User: The target is a RidA family protein from Actinomycetota: MTGTSQQDRERRESSPPAPPVLTITSSDIERLNPGGLPPVAGYCQVTVARGTRTVHVSGQVGIDADGELAGPDHRSQIEQAIRNLQLALAGGGASIEQVVKSTFYVVDYSPEVMGSLAEASTAVFGTQPPVFAVTLVGVATLADPRFKVEIEATAVLP

The starting minibinder is: RRRSERYSVRLQYDPGSPDYKEQALELMEMALELIEEFEENGNLDQARAVREAYEQLDAELHR

Co-folded model of the target and the binder:
């Protein structure tokens, strides 16, 4: 199992184009990878947060604002779910940078899904994707059999 | 200290890009949508912080 395409790598010229980014920060959140745990990329092992409010977001799926499925595939649904997550967080007064933990539920998981997740994350967040504690699990089905992904999150505010 | 001062907002785009104006307009649209969402749900400190960043970007684009 490898993060593999990196061996061809990493010539600086291959950086993806950065989207414009709106960032809101505020919370005292420590993001830690304690010694003795395996190295990770794209998330951190631990978050420790101090704040006065917690924001809990119900699982978000790949349905757009018109109620239409963004596409049949993981990549399309992951991107829409991330954008929906941003909107839901905003309804609670939070931004993605204030998330401390998220769980991804994936139907029909395969290693290719990690590539789709990276692509969707880059499309939304660009070169500095936010990192937080993450659990990703494969599941048999979600509330609608067409859904390939569901993303829930918790944020902490000052 | 005001609670809105606890939020730091940045609107980032690539001013060297040939499409920098489209990027900046996209950011301004994102900011307006966030302001509306925050205000509708009573998150006034966050709305104020985003509005201040929006106004700064708007001023920079029309300088």
């Amino acid at each position: 199992m490898t993060g593999t395409s990196q061996q061809d790598r990493e010539r600086r010229e291959s950086s993806p184009p950065a989207p414009p980014v709106l960032t809101i920060t505020s919370s005292d959140i420590e993001r830690l990878n304690p010694g003795g745990l395996p190295p990770v990329a794209g998330y951190c092992q631990v978050t420790v947060a101090r704040g006065t409010r917690t924001v809990h977001v119900s699982g978000q799926v790949g349905i757009d604002a018109d109620g239409e499925l963004a596409g049949p595939d993981h990549r399309s649904q992951i991107e829409q779910a991330i954008r929906n997550l941003q909107l839901a967080l905003a309804g609670g007064g939070a931004s993605i940078e204030q998330v401390v933990k998220s769980t991804f539920y994936v139907v029909d998981y395969s290693p290719e899904v990690m590539g789709s997740l990276a692509e969707a994350s880059t499309a939304v967040f660009g070169t500095q994707p936010p990192v937080f504690a993450v659990t990703l699990v494969g599941v048999a089905t979600l509330a609608d059999p067409r859904f390939k992904v569901e993303i829930e999150a918790t944020a902490v505010l000052p | 200290r005001r609670r809105s001062e606890r939020y730091s907002v940045r609107l980032q785009y690539d001013p060297g890009s040939p499409d920098y104006k489209e990027q900046a307009l996209e950011l301004m649209e994102m900011a307006l949508e966030l302001i509306e969402e925050f205000e509708e749900n009573g998150n006034l400190d966050q709305a104020r912080a985003v509005r201040e960043a929006y106004e700064q970007l708007d001023a920079e684009l029309h300088r």

All structures and outcomes here are computed predictions, not laboratory measurements.

Does mutating the binder from R to E at position 10, Q to I at 12 and L to V at 34 improve affinity?

Advisor: No, predicted affinity drops sharply. In the starting design, our template, strand residues R10 and Q12 form backbone hydrogen bonds with target T23 and V21, while L34 in the first helix rests on target L22. The variant cannot be placed reliably, so no single mutation can be blamed.

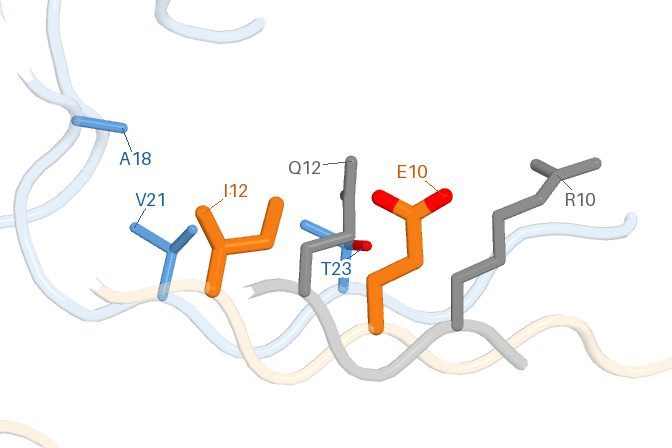
R to E at 10 and Q to I at 12 near target V21 and T23, with old side chains gray, new ones orange and target residues blue. Only one of the repeated predictions is pictured each time, with dashes for its possible hydrogen bonds; some don't hold up in repeat predictions, and the text doesn't count them.

User: How does binding shift with R to W at position 10, L to F at 34 and Q to L at 46?

Advisor: Predicted binding shifts far downward. Binder Q46, in the second helix, hydrogen-bonds to the backbone of target G93, which leucine's side chain cannot do. The aromatics might also fit poorly beside target T23 and L22, but no dependable structure shows this.

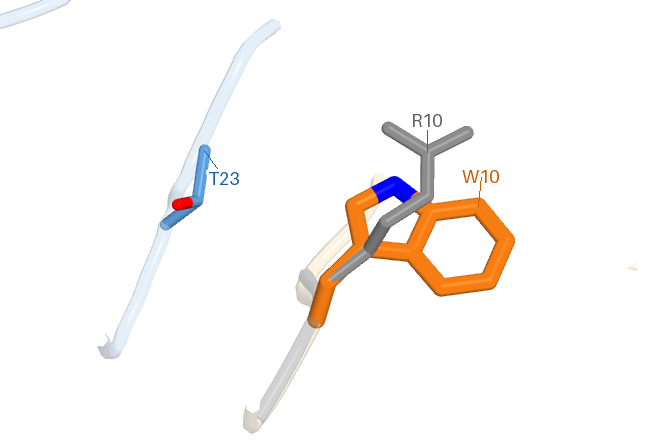
R to W at 10 beside target T23, overlaid on the template's pose.

User: Do S to T at position 8, R to F at 10 and F to V at 38 improve recognition?

Advisor: No, modelled recognition worsens greatly, leaving the placement uncertain. Binder S8 and R10 pair with the backbone of target T25 and T23, and F38 in the first helix lies against target I24, A90 and G93. Valine may be too small for that patch, though its effect is not isolated.

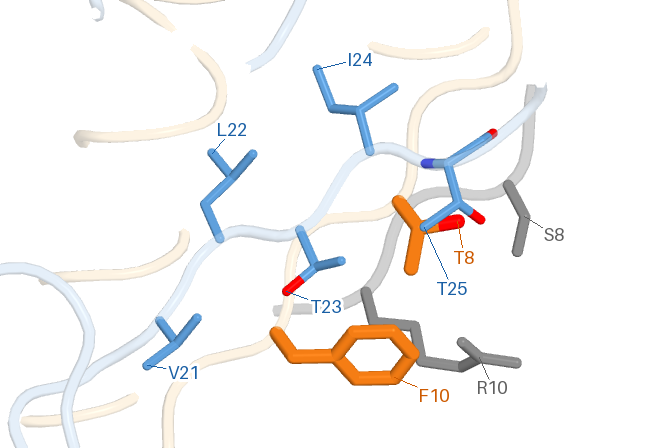
R to F at 10 and S to T at 8 along target V21 to T25, overlaid on the template's pose.

User: Consider S to H at position 8, Q to T at 12 and E to A at 37. Do they raise, lower or preserve binding?

Advisor: They lower predicted binding steeply. Two mutations fall on the strand that pairs with target T25 and V21, while binder E37 only grazes target L87, A90 and G91. No trustworthy complex emerges to explain the loss.

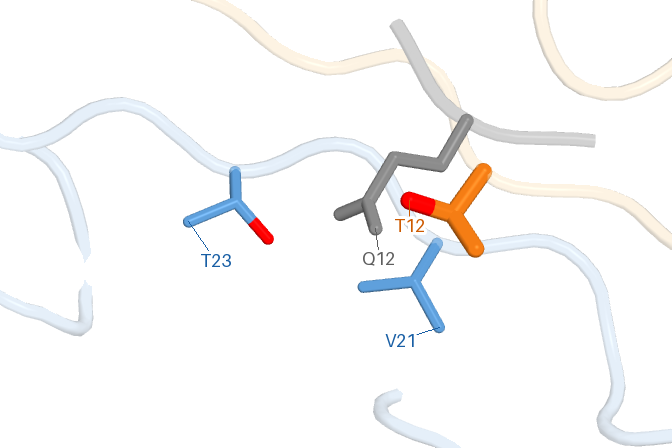
Q to T at 12 near target V21 and T23.

User: Does F to L at position 38 improve affinity?

Advisor: No, predicted affinity drops, and the binder's position becomes uncertain. Leucine is still hydrophobic, which suggests that the patch at target I24, A90 and G93 prefers phenylalanine's broad, flat ring.

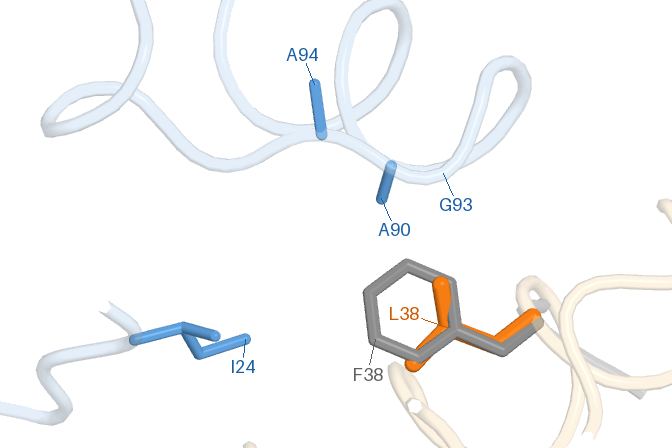
F to L at 38 by target I24, A90 and G93, overlaid on the template's pose.

User: How does binding shift with Q to E at position 12 alone?

Advisor: It shifts far downward in the prediction, with no reliable arrangement. Glutamate could make the same backbone bond to target V21, so that contact does not explain it. The added charge may be unfavorable in this template.

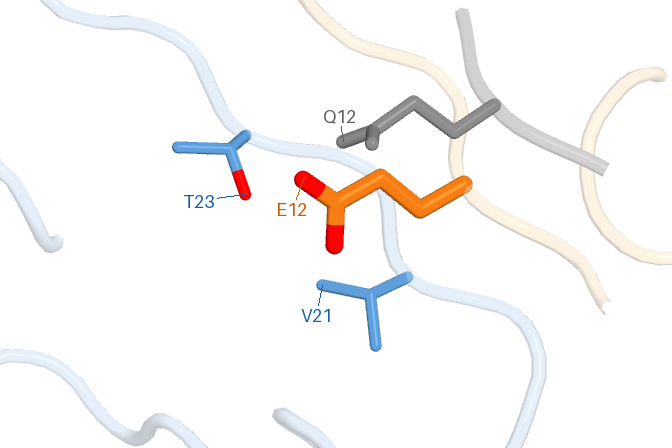
Q to E at 12 near target V21 and T23.

User: Do R to H at position 6, S to I at 8 and E to A at 37 confer better recognition?

Advisor: No, computed recognition is much worse. In the template, strand residue R6 leans on target P158, S8 pairs with target T25, and E37 is peripheral. The variant has no credible docked structure, leaving the cause open.

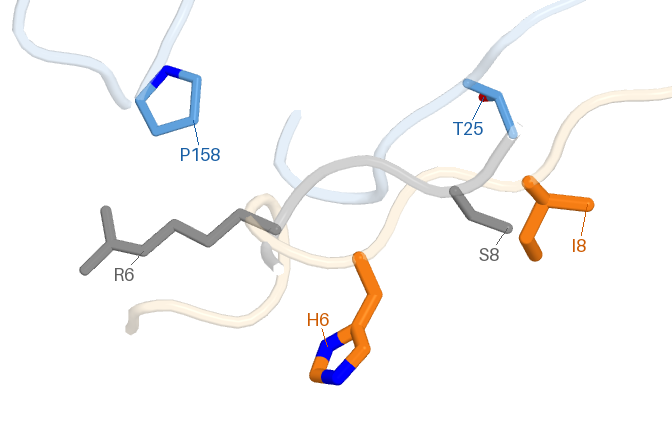
S to I at 8 and R to H at 6 near target T25 and P158.

User: Consider A to T at position 31. What happens to binding?

Advisor: Predicted binding falls a long way, and the pose becomes doubtful. Binder A31, in the first helix, only brushes target L22. Threonine is bulkier and less suited to helices, so it may disturb the binder's own packing.

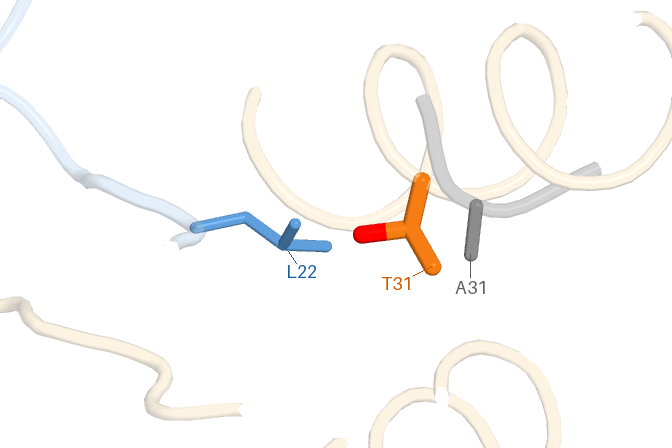
A to T at 31 beside target L22.

User: Do R to S at position 2, S to D at 8 and Q to E at 12 improve affinity?

Advisor: Yes, predicted affinity improves, and this becomes the template. Binder D8 keeps the backbone pairing with target T25 and adds another hydrogen bond to it through its own backbone. Binder E12 still pairs with target V21, position 2 makes no lasting contact before or after, and Y7 loses its contact with target S26. Since E12 alone is harmful, its effect apparently depends on the accompanying mutations.

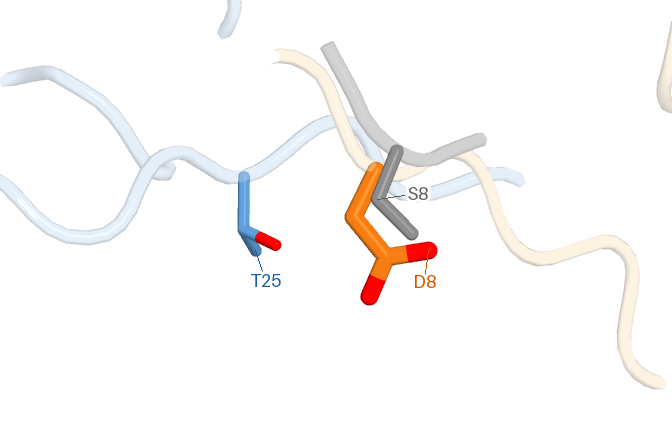
S to D at 8 beside target T25.

User: How does binding shift with E to T at position 5 and N to K at 43?

Advisor: Predicted binding shifts upward, and both mutations join the template. Binder T5 hydrogen-bonds to target D28, where E5 had no stable partner, while loop residue 43 lets go of target G93.

The binder also repositions, engaging the start of its strand: R1 meets target L32, S2 pairs with the backbone of target R31, and R3 forms a salt bridge with target D28. Binder R6 and Y7 leave target P158, and Y7 also leaves target I24. Removing a negative charge near target D28 plausibly helps, but this round does not separate the two mutations.

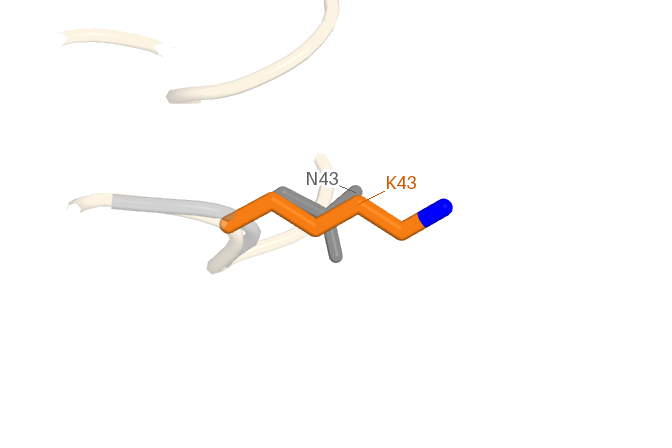
N to K at 43, with the old binder overlaid on the new pose and no target residue near enough to draw.

User: Do R to L at position 10 and E to M at 12 improve recognition?

Advisor: No, predicted recognition worsens severely, with no convincing placement. Both positions pair by backbone, with target T23 and V21. Hydrophobic replacements may suit this face of the strand poorly, although the contacts do not show why.

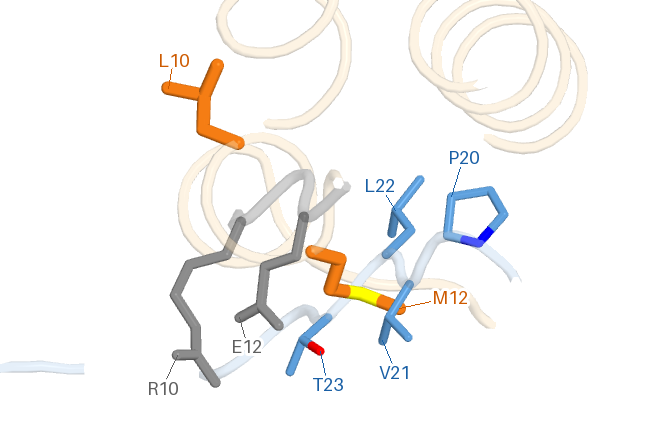
R to L at 10 and E to M at 12 along target P20 to T23, overlaid on the template's pose.

User: Consider R to G at position 3, D to E at 8 and E to D at 26. Is binding raised, lowered or preserved?

Advisor: It is predicted to be much lower, and the complex is unresolved. Glycine removes the side chain that bridges to target D28 and may loosen the strand. The other mutations keep their charge but alter reach, at position 8 near target P158 and at helix position 26 near target P20. Any could contribute.

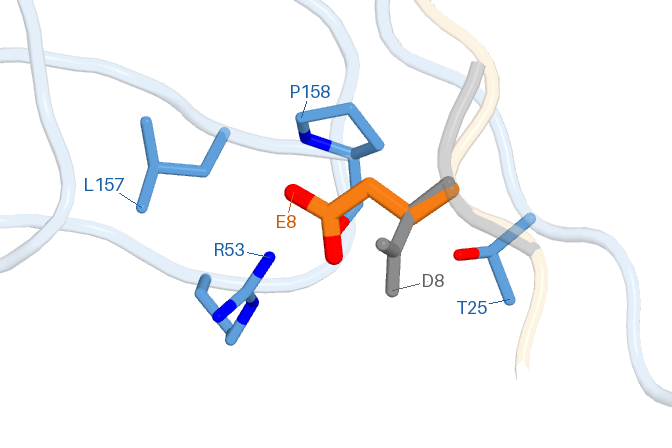
D to E at 8 near target T25, R53 and P158, overlaid on the template's pose.

User: Does S to R at position 4 improve affinity?

Advisor: No, expected affinity drops sharply. The backbone bond to target I29 survives, but serine's hydrogen bond to target R31 disappears, and binder R10 ends up near the like-charged target R53. A small hydroxyl probably suits target R31 better than another positive charge does.

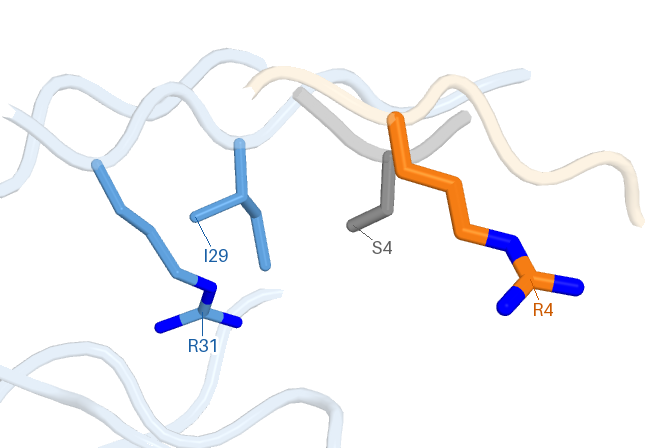
S to R at 4 near target I29 and R31.

User: How does binding shift with S to R at position 4, R to H at 6 and M to I at 30?

Advisor: Modelled binding shifts far downward. Backbone pairing holds, but position 4 again loses its bond to target R31, H6 lacks arginine's contact with target Q98, and helix residue I30 scarcely reaches target L22, where methionine sat snugly. Binder R3 also loses its salt bridge to target D28. The mutation at 4 is damaging alone, so the others' share is unclear.

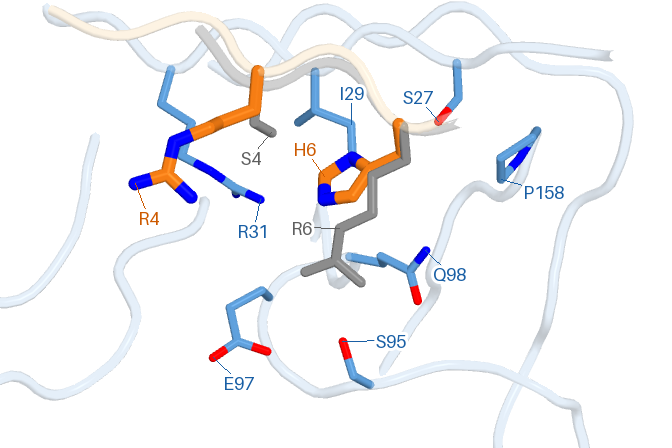
R to H at 6 and S to R at 4 near target S27, I29, R31 and Q98.

User: Does R to F at position 6 confer improved recognition?

Advisor: Yes, predicted recognition improves, and F6 enters the template. It keeps the backbone bond to target S27 and the contact with target Q98, and adds packing against target E97 and P158. The ring likely covers the proline and neighboring side-chain carbons better than flexible arginine or smaller histidine.

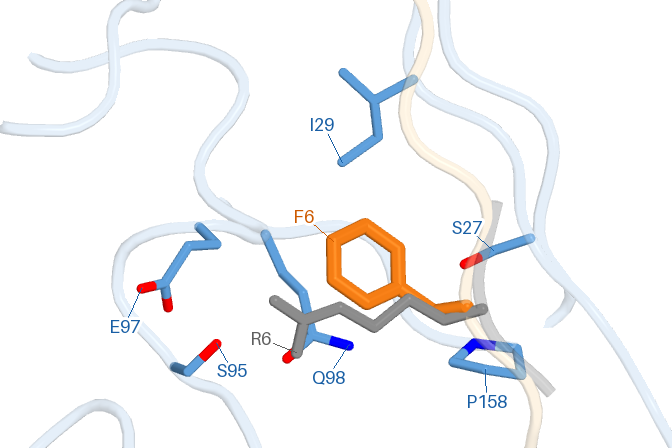
R to F at 6 near target S27, E97, Q98 and P158.

User: Consider S to Y at position 2 and Y to N at 7. Do they raise, lower or preserve binding?

Advisor: They lower predicted binding greatly. Binder Y2 keeps its backbone bond to target R31 and now also lies against it, N7 trades tyrosine's packing on target S26 for a hydrogen bond, and Q46 reaches target I24. However, binder T5 loses its bond to target D28. That loss or the missing ring at 7 may outweigh the gains.

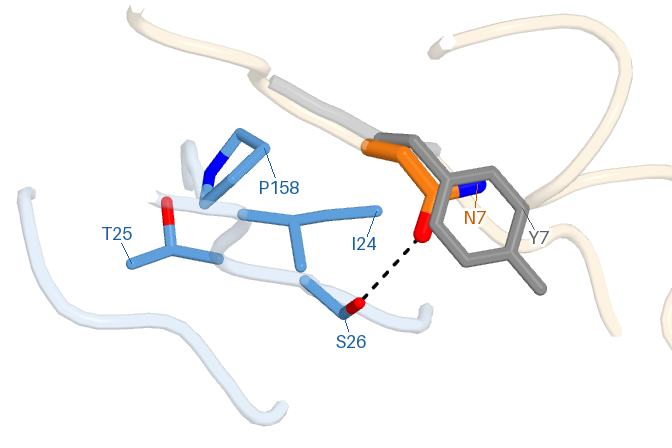
Y to N at 7 near target I24, S26 and P158.

User: Which design is best overall?

Advisor: The template carrying S2, T5, F6, D8, E12 and K43 is predicted to bind far better than the start, with a confidently modelled interface: RSRSTFYDVRLEYDPGSPDYKEQALELMEMALELIEEFEENGKLDQARAVREAYEQLDAELHR

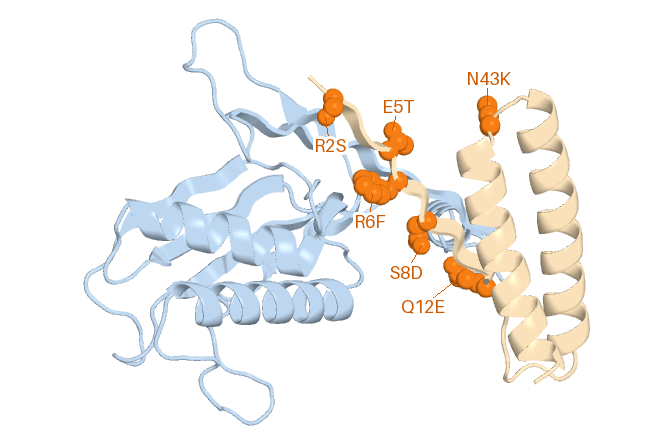
The whole final complex, with the target pale blue, the binder pale orange and side chains that differ from the start as orange spheres.

User: What does this target want from a binder?

Advisor: The predictions favor a long strand whose even positions, 2 through 12, pair by backbone with the target from R31 back to V21. Along it, they favor small hydroxyl side chains at 4 and 5 for target R31 and D28, and phenylalanine at 6 for target E97, Q98 and P158. Charges are complementary in the best design, where binder R1 and R3 bridge to target E30, and D8 to target R53. Hydrophobic side chains complete the interface: binder L11, L27, M30 and L34 cover target L22, while V9 and F38 cover target I24.

Single mutations argue against arginine at 4, threonine at 31 and leucine at 38, and glutamate at 12 depends on context. Every round that replaces binder R10 fares poorly, though always alongside other mutations, so the predictions tentatively favor keeping it.